# Antibody Fv design against immunity protein 35

The target is immunity protein 35 of a polymorphic toxin system from Streptosporangiaceae, possibly a single domain of it.

Target sequence: MPATPMRAPDESAARHQRLVRLGLEVSRHRPARLIRRPNGQWALTVGTETVYCAGAEGVYAYVTHHGLILSPANDEGILHAATHLAGGFTR

Starting Fv, with VH and VL each numbered sequentially: VH: QVQLVQSGAEVKKPGSSVKVSCKASGGTFNIYLVSWVRQAPGQGLEYLGWIISVLGGEKYNEKFKGRVTITADKSTSTAYMELSSLRSEDTAVYYCARRDVLGDNEDSDFAYWGQGTMVTVSS VL: DVVMTQSPLSLPVTLGQPASISCRSSQSLVGSNGSNYLYWFQQRPGQSPRRLIYKASNRSSGVPDRFSGSGSGTDFTLKISRVEAEDVGVYYCMQSLTTPKTFGQGTKLEIK

The two are predicted to dock like this:
Amino acid sequence: MPATPMRAPDESAARHQRLVRLGLEVSRHRPARLIRRPNGQWALTVGTETVYCAGAEGVYAYVTHHGLILSPANDEGILHAATHLAGGFTR
Amino acid sequence: QVQLVQSGAEVKKPGSSVKVSCKASGGTFNIYLVSWVRQAPGQGLEYLGWIISVLGGEKYNEKFKGRVTITADKSTSTAYMELSSLRSEDTAVYYCARRDVLGDNEDSDFAYWGQGTMVTVSS
Amino acid sequence: DVVMTQSPLSLPVTLGQPASISCRSSQSLVGSNGSNYLYWFQQRPGQSPRRLIYKASNRSSGVPDRFSGSGSGTDFTLKISRVEAEDVGVYYCMQSLTTPKTFGQGTKLEIK
Repeated sequence: MPATPMRAPDESAARHQRLVRLGLEVSRHRPARLIRRPNGQWALTVGTETVYCAGAEGVYAYVTHHGLILSPANDEGILHAATHLAGGFTR
Repeated sequence: QVQLVQSGAEVKKPGSSVKVSCKASGGTFNIYLVSWVRQAPGQGLEYLGWIISVLGGEKYNEKFKGRVTITADKSTSTAYMELSSLRSEDTAVYYCARRDVLGDNEDSDFAYWGQGTMVTVSS
Repeated sequence: DVVMTQSPLSLPVTLGQPASISCRSSQSLVGSNGSNYLYWFQQRPGQSPRRLIYKASNRSSGVPDRFSGSGSGTDFTLKISRVEAEDVGVYYCMQSLTTPKTFGQGTKLEIK
């Protein structure tokens, strides 16, 4: 509901915050670990998947390290990406 | 290596439109940000806007006030910049530049540039 | 918009001597990750810009080590330790922290 601005403080903070939110949602269903790689890049690990927040300038998506786009990195997209990463809630 | 090849030079009349293409080859990912920058003769660089190909997001420098439209075709790895209502001050070389956007990969920002497209607007 | 100010705008240099170009931004370029989002480009006559330095101090692949970048916050410097004939061109700084991305006016380096 808040008018979350596309003018987030900076690009790195924007991506980090989006990964934190996804990690919290996935963690409701299975282990997820947010790590900071040596080059400063944030990643979320879930089972064998490594997930990044890709994008720039207010337009972001969750993607795997193989380039698979899971969803936009927004409220609705968090649920879709988490469903994929948790192996589906109906599986 | 990523290579960016732009469409050829154009001569246009005031009031018309131009559409410049920027085709990427090489590289291993199809998620990328293409920025457009122009340079009037003897002048510095001016940022026009960008698009993220697969994600569909785009953003423009407000200075161009709806005259610029940036699009992408992911199937051909080609980005386009269209400038409408051309004026003589739009005479410039137009460049595309590409960044990989897989994760926080800012190290590739403006690492790859097209060869430039000269657009000349004259009567 | 973030204003980027370069000095000098014209830089005649004797071959083999050092050169230094200053760039100042109207606001801090430090991101939340501690990086400075300041970039340097070289544009040789008739060519596309070429990125020399990213994030203030990191040399791009293929850029000779005589080029170095330094600075933080609002004040940045590009240095060439020994100018060679191939270094003739215009040098631009750019900020990439906020939209729209903005460039300095350019510094024209010439051999005298």

All structures and effects on binding here are computed predictions, not measurements.

1. VL S32Y is predicted to be neutral. In CDR-L1, serine hydrogen-bonds to target D10 through both backbone and side chain. Tyrosine instead rests against target P9, while VL N33 picks up a bond to target D10, which may even out the exchange. The parent sequence keeps serine.

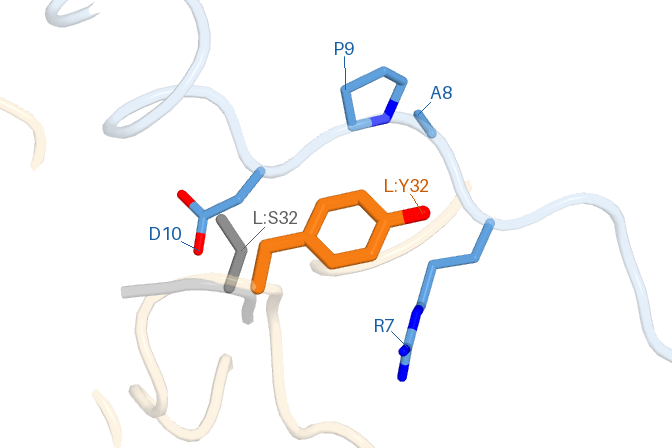
VL S32Y near target R7, A8, P9 and D10, with the old binder overlaid on the new pose, the old side chain gray, the new one orange and target residues blue. Here and below, any dashes link polar atoms that lie close in one sampled model; the text follows the consensus of the predictions, so the two can differ.

2. VL S32N scores level with the parent sequence and is not kept. Asparagine gives up the bonds to target D10 and only grazes target R7 and A8. The pose shifts: the VH G103 backbone bonds to target R15, but contacts with target G55, E57 and V63 are lost.

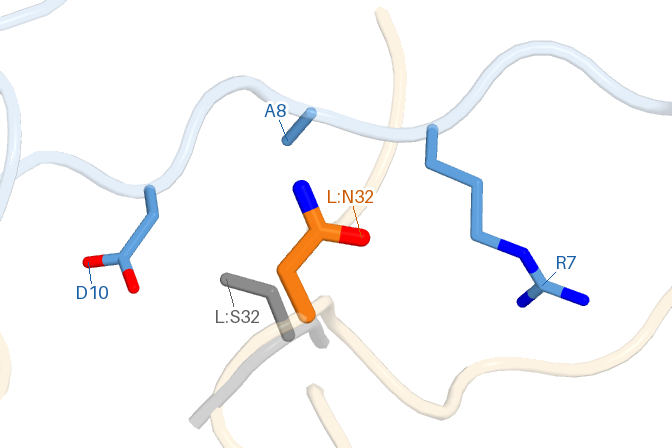
VL S32N near target R7, A8 and D10, with the old binder overlaid on the new pose.

3. VL S32A also makes little predicted difference, so serine stays. Alanine merely brushes target R7 and D10. In a shifted pose, VH L102 reaches target Y52, while a hydrogen bond to target E57 and packing against target R15 disappear. The serine's bonds appear dispensable.

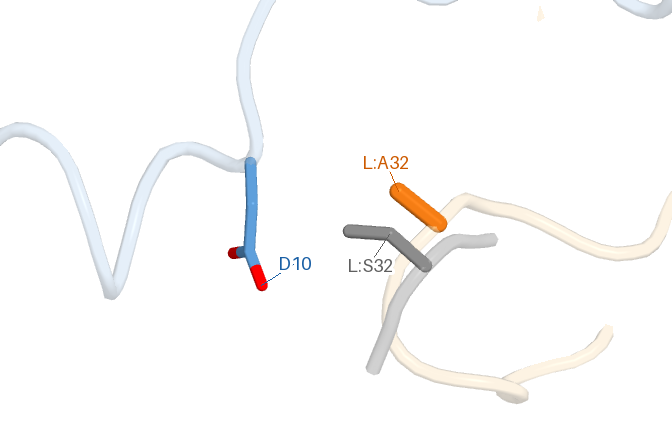
VL S32A beside target D10, with the old binder overlaid on the new pose.

4. VL L97R is predicted to be neutral and is set aside. This CDR-L3 leucine has no consistent partner, whereas arginine hydrogen-bonds to the backbone of target A8. VH G103 also gains a bond to target R15, but contacts lost by VH W50, L102 and D104 may cancel these gains.

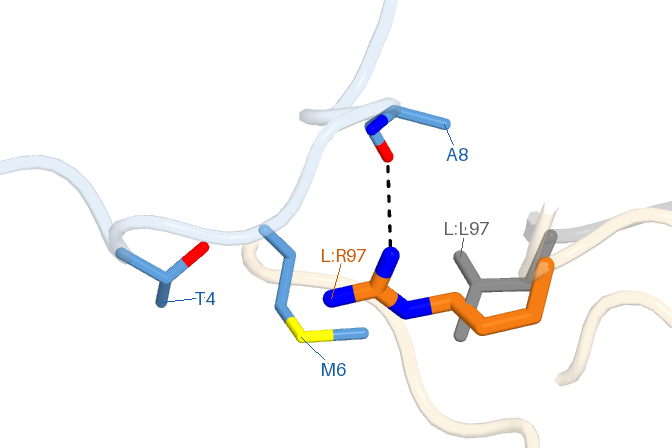
VL L97R near target T4, M6 and A8, with the old binder overlaid on the new pose.

5. VH L102F is predicted to stabilize the complex, and this mutant becomes the parent sequence. In CDR-H3, leucine lies against target V63, while phenylalanine meets target A54 in a shifted pose. An aromatic ring may cover these nonpolar strand residues better, enough to outweigh losses that include the salt bridge from VH D104 to target R15.

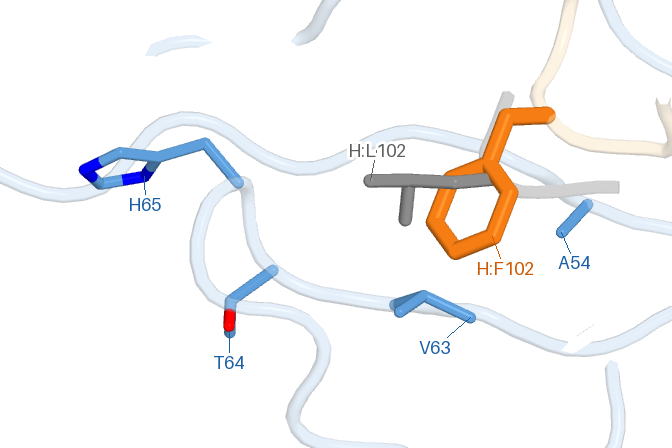
VH L102F with target A54, V63, T64 and H65.

6. VH R99I scores far below the parent sequence and is rejected. This CDR-H3 arginine now forms salt bridges with target E11 and E57, despite lying near the positive target R7. With isoleucine, the Fv cannot be placed reliably, which suggests that the charge pairing helps anchor it.

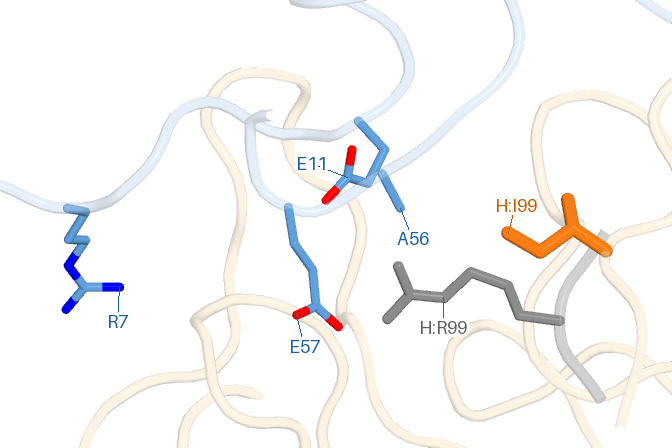
VH R99I with target R7, E11, A56 and E57.

7. VL L97I is predicted to be beneficial and is carried forward. Leucine only skims target R7, whereas isoleucine sits against target A8 and forms a backbone-to-backbone hydrogen bond with it. Branching nearer the main chain may favor the extended shape that such pairing needs.

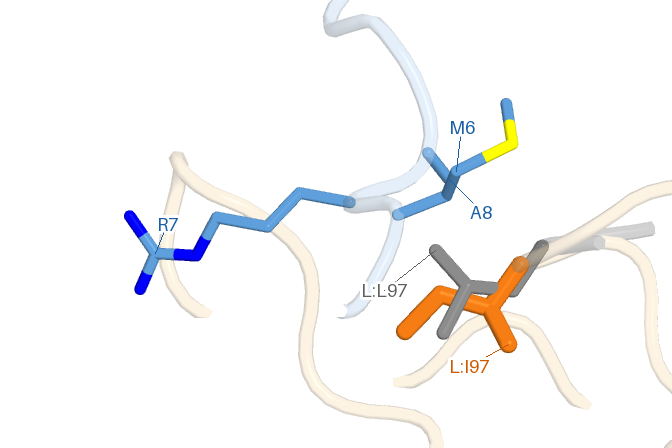
VL L97I with target M6, R7 and A8.

8. VH F102W scores below the parent sequence, which keeps phenylalanine. That residue covers target Y52, A54 and V63, and its backbone bonds to target Q41. Tryptophan leans on target Q41 and Y52 only, without that bond. Also lost are VH I31 packing with target I69 and the salt bridge from VH R99 to target E57, so the larger ring seems to unsettle its surroundings.

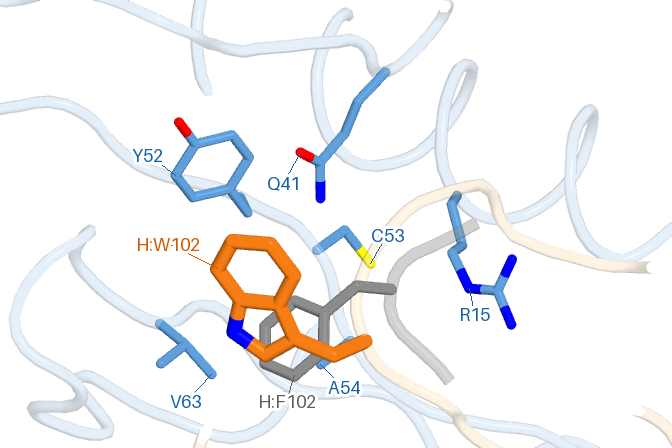
VH F102W with target Q41, Y52, A54 and V63.

9. VH L33I is predicted to be strongly deleterious and is dropped. The CDR-H1 leucine makes only glancing contact with target A56 and E57, yet the mutant has no dependable binding pose. The contacts do not explain so large an effect.

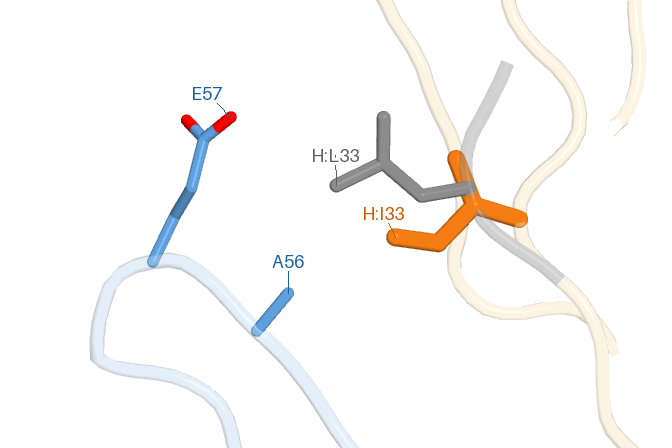
VH L33I with target A56 and E57.

10. VH D104Y scores above the parent sequence and is adopted. The CDR-H3 aspartate hardly reaches target N39 and Q41, while tyrosine packs against both, plausibly because its ring offers their amides a broad surface. Neighboring VH N105 gains a hydrogen bond to the backbone of target P38, although VH F102 loses contact with target Y52.

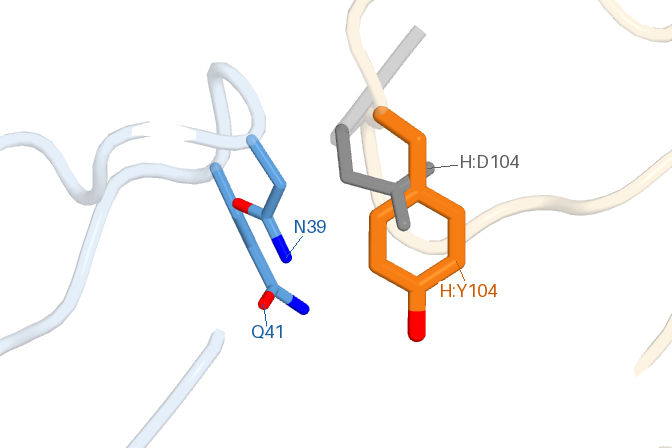
VH D104Y with target N39 and Q41.

11. For VH N105Q the prediction is neutral, and asparagine stays. It nestles against target N39 and hydrogen-bonds to the backbone of target P38, N39 and G40, whereas the longer glutamine holds no lasting contact. VH R99 and Y104 lose contacts too, while VL I97 gains a backbone bond to target A8. These changes do not readily explain the unchanged outcome.

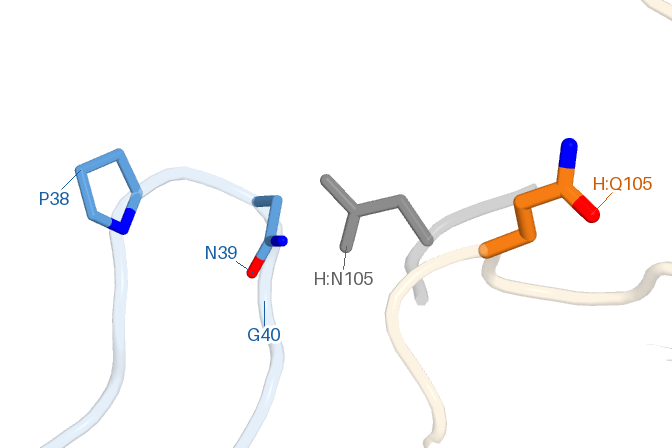
VH N105Q with target P38, N39 and G40.

12. VH L33W is predicted to destabilize the complex greatly and is discarded. Unlike leucine, tryptophan presses on target A54 and G55. The pose shifts and other contacts form, but VH F29 leaves target H66 and G67, and VH I52 leaves target A56. Since isoleucine also fares badly, leucine's particular shape may support the surrounding loops.

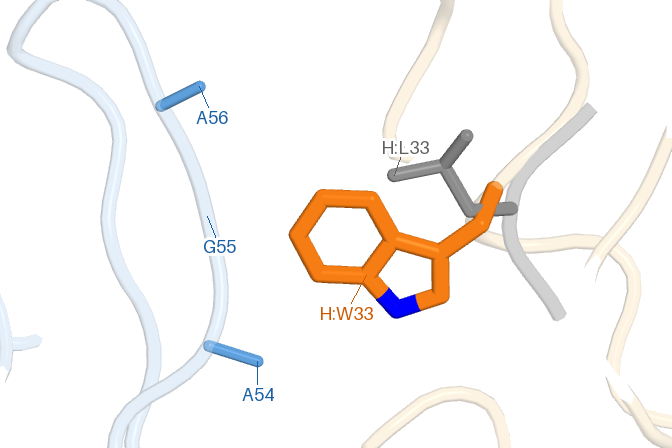
VH L33W near target A54, G55 and A56, with the old binder overlaid on the new pose.

13. VH F102K is predicted to be deleterious and is not kept. Packing with target A54 and V63 and the backbone bond to target Q41 give way to faint contact with target V63, H65 and G67 in a different pose. A flexible, charged side chain probably suits this nonpolar patch poorly.

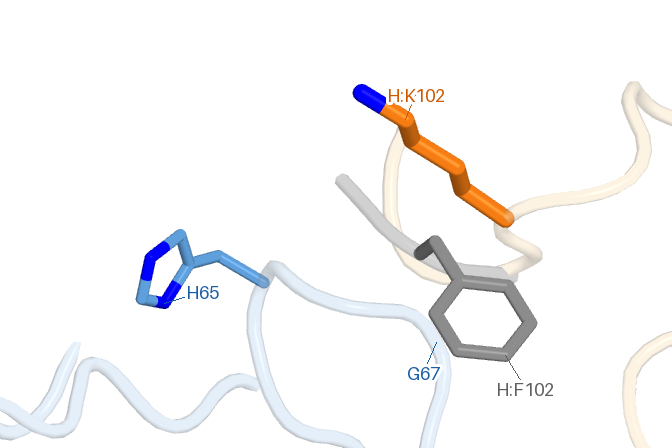
VH F102K near target H65 and G67, with the old binder overlaid on the new pose.

14. VH F102W, made again, now scores above the parent sequence and is carried forward. Tryptophan keeps phenylalanine's backbone bond to target Q41 and its packing with target A54 and V63, and adds target Y52. VL I97 and T98 gain contacts, while VH I31 and N105 lose some. Only VH D104Y separates this design from mutant 8, so the tyrosine may position the loop to accommodate the larger ring.

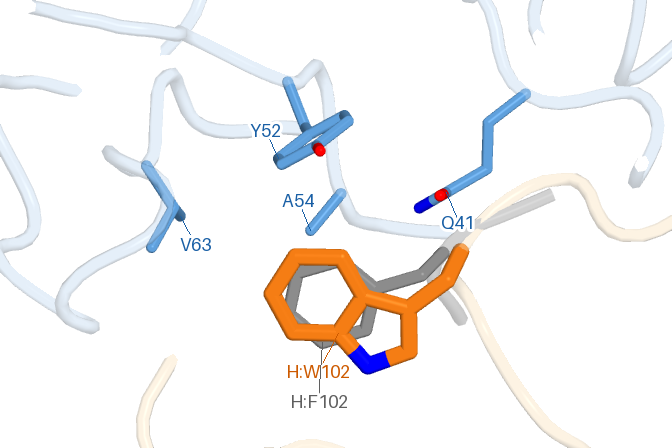
VH F102W with target Q41, Y52, A54 and V63.

15. VH G103L scores far below the parent sequence, so glycine remains. Glycine lightly touches target R15 and N39 to Q41, but leucine finds no stable partner. VH Y104 loses its packing with target N39, and VH N105 loses bonds to target P38 and N39. CDR-H3 probably needs glycine's small size or backbone freedom here.

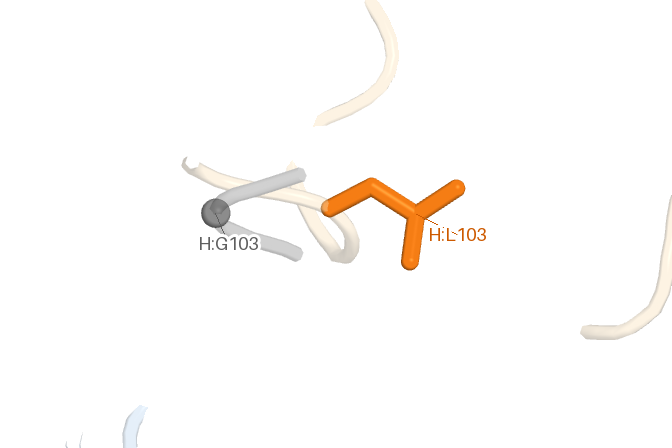
VH G103L, with the old binder overlaid on the new pose and no target residue near enough to draw.

16. VH N105S is predicted to be neutral, leaving the parent sequence unchanged. Serine retains hydrogen bonding to the backbone of target N39, but lacks asparagine's packing there and its bond to target P38. As with glutamine, the lost contacts seem to matter little.

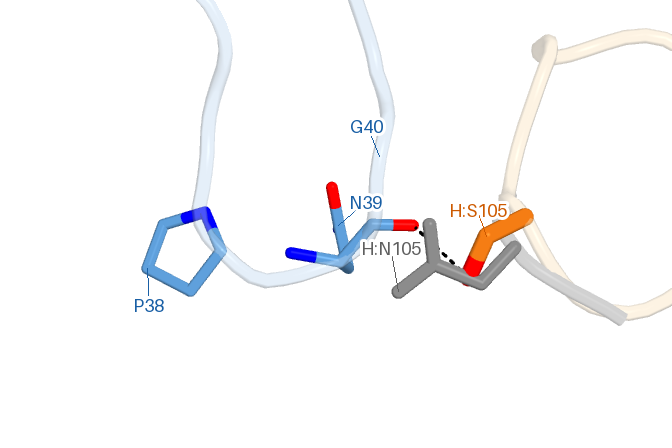
VH N105S with target P38, N39 and G40.

The best design carries the substitutions VH L102W (by way of phenylalanine), VH D104Y and VL L97I. It scores far above the starting Fv, and its interface is predicted with confidence.

Final Fv: VH: QVQLVQSGAEVKKPGSSVKVSCKASGGTFNIYLVSWVRQAPGQGLEYLGWIISVLGGEKYNEKFKGRVTITADKSTSTAYMELSSLRSEDTAVYYCARRDVWGYNEDSDFAYWGQGTMVTVSS VL: DVVMTQSPLSLPVTLGQPASISCRSSQSLVGSNGSNYLYWFQQRPGQSPRRLIYKASNRSSGVPDRFSGSGSGTDFTLKISRVEAEDVGVYYCMQSITTPKTFGQGTKLEIK

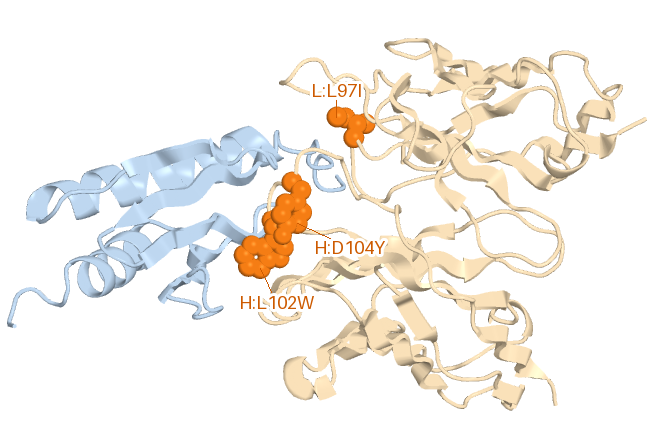
The final complex, with the target pale blue, the binder pale orange and side chains that differ from the start as orange spheres.

Against this target, the predictions favor an interface centered on CDR-H3. They prefer an aromatic ring at VH 102 over target Y52, A54 and V63, and tyrosine at VH 104 against target N39 and Q41. Tryptophan outdoes phenylalanine at VH 102 only with that tyrosine present. They also favor keeping VH R99, which joins VL K101 in pairing with target E57, and placing isoleucine at VL 97 alongside target R7 and A8. VH F29, I31, W50, I52, L55 and V101 supply further modelled packing, though none is varied here.

The predictions disfavor lysine at VH 102, loss of the arginine at VH 99, and the replacements tried for VH G103 and L33, both of which matter despite scant contact with the target. By contrast, VL 32 and VH 105 tolerate every substitution tried without gaining from any, so their hydrogen bonds appear less important to preserve than aromatic packing, charge pairing and loop shape.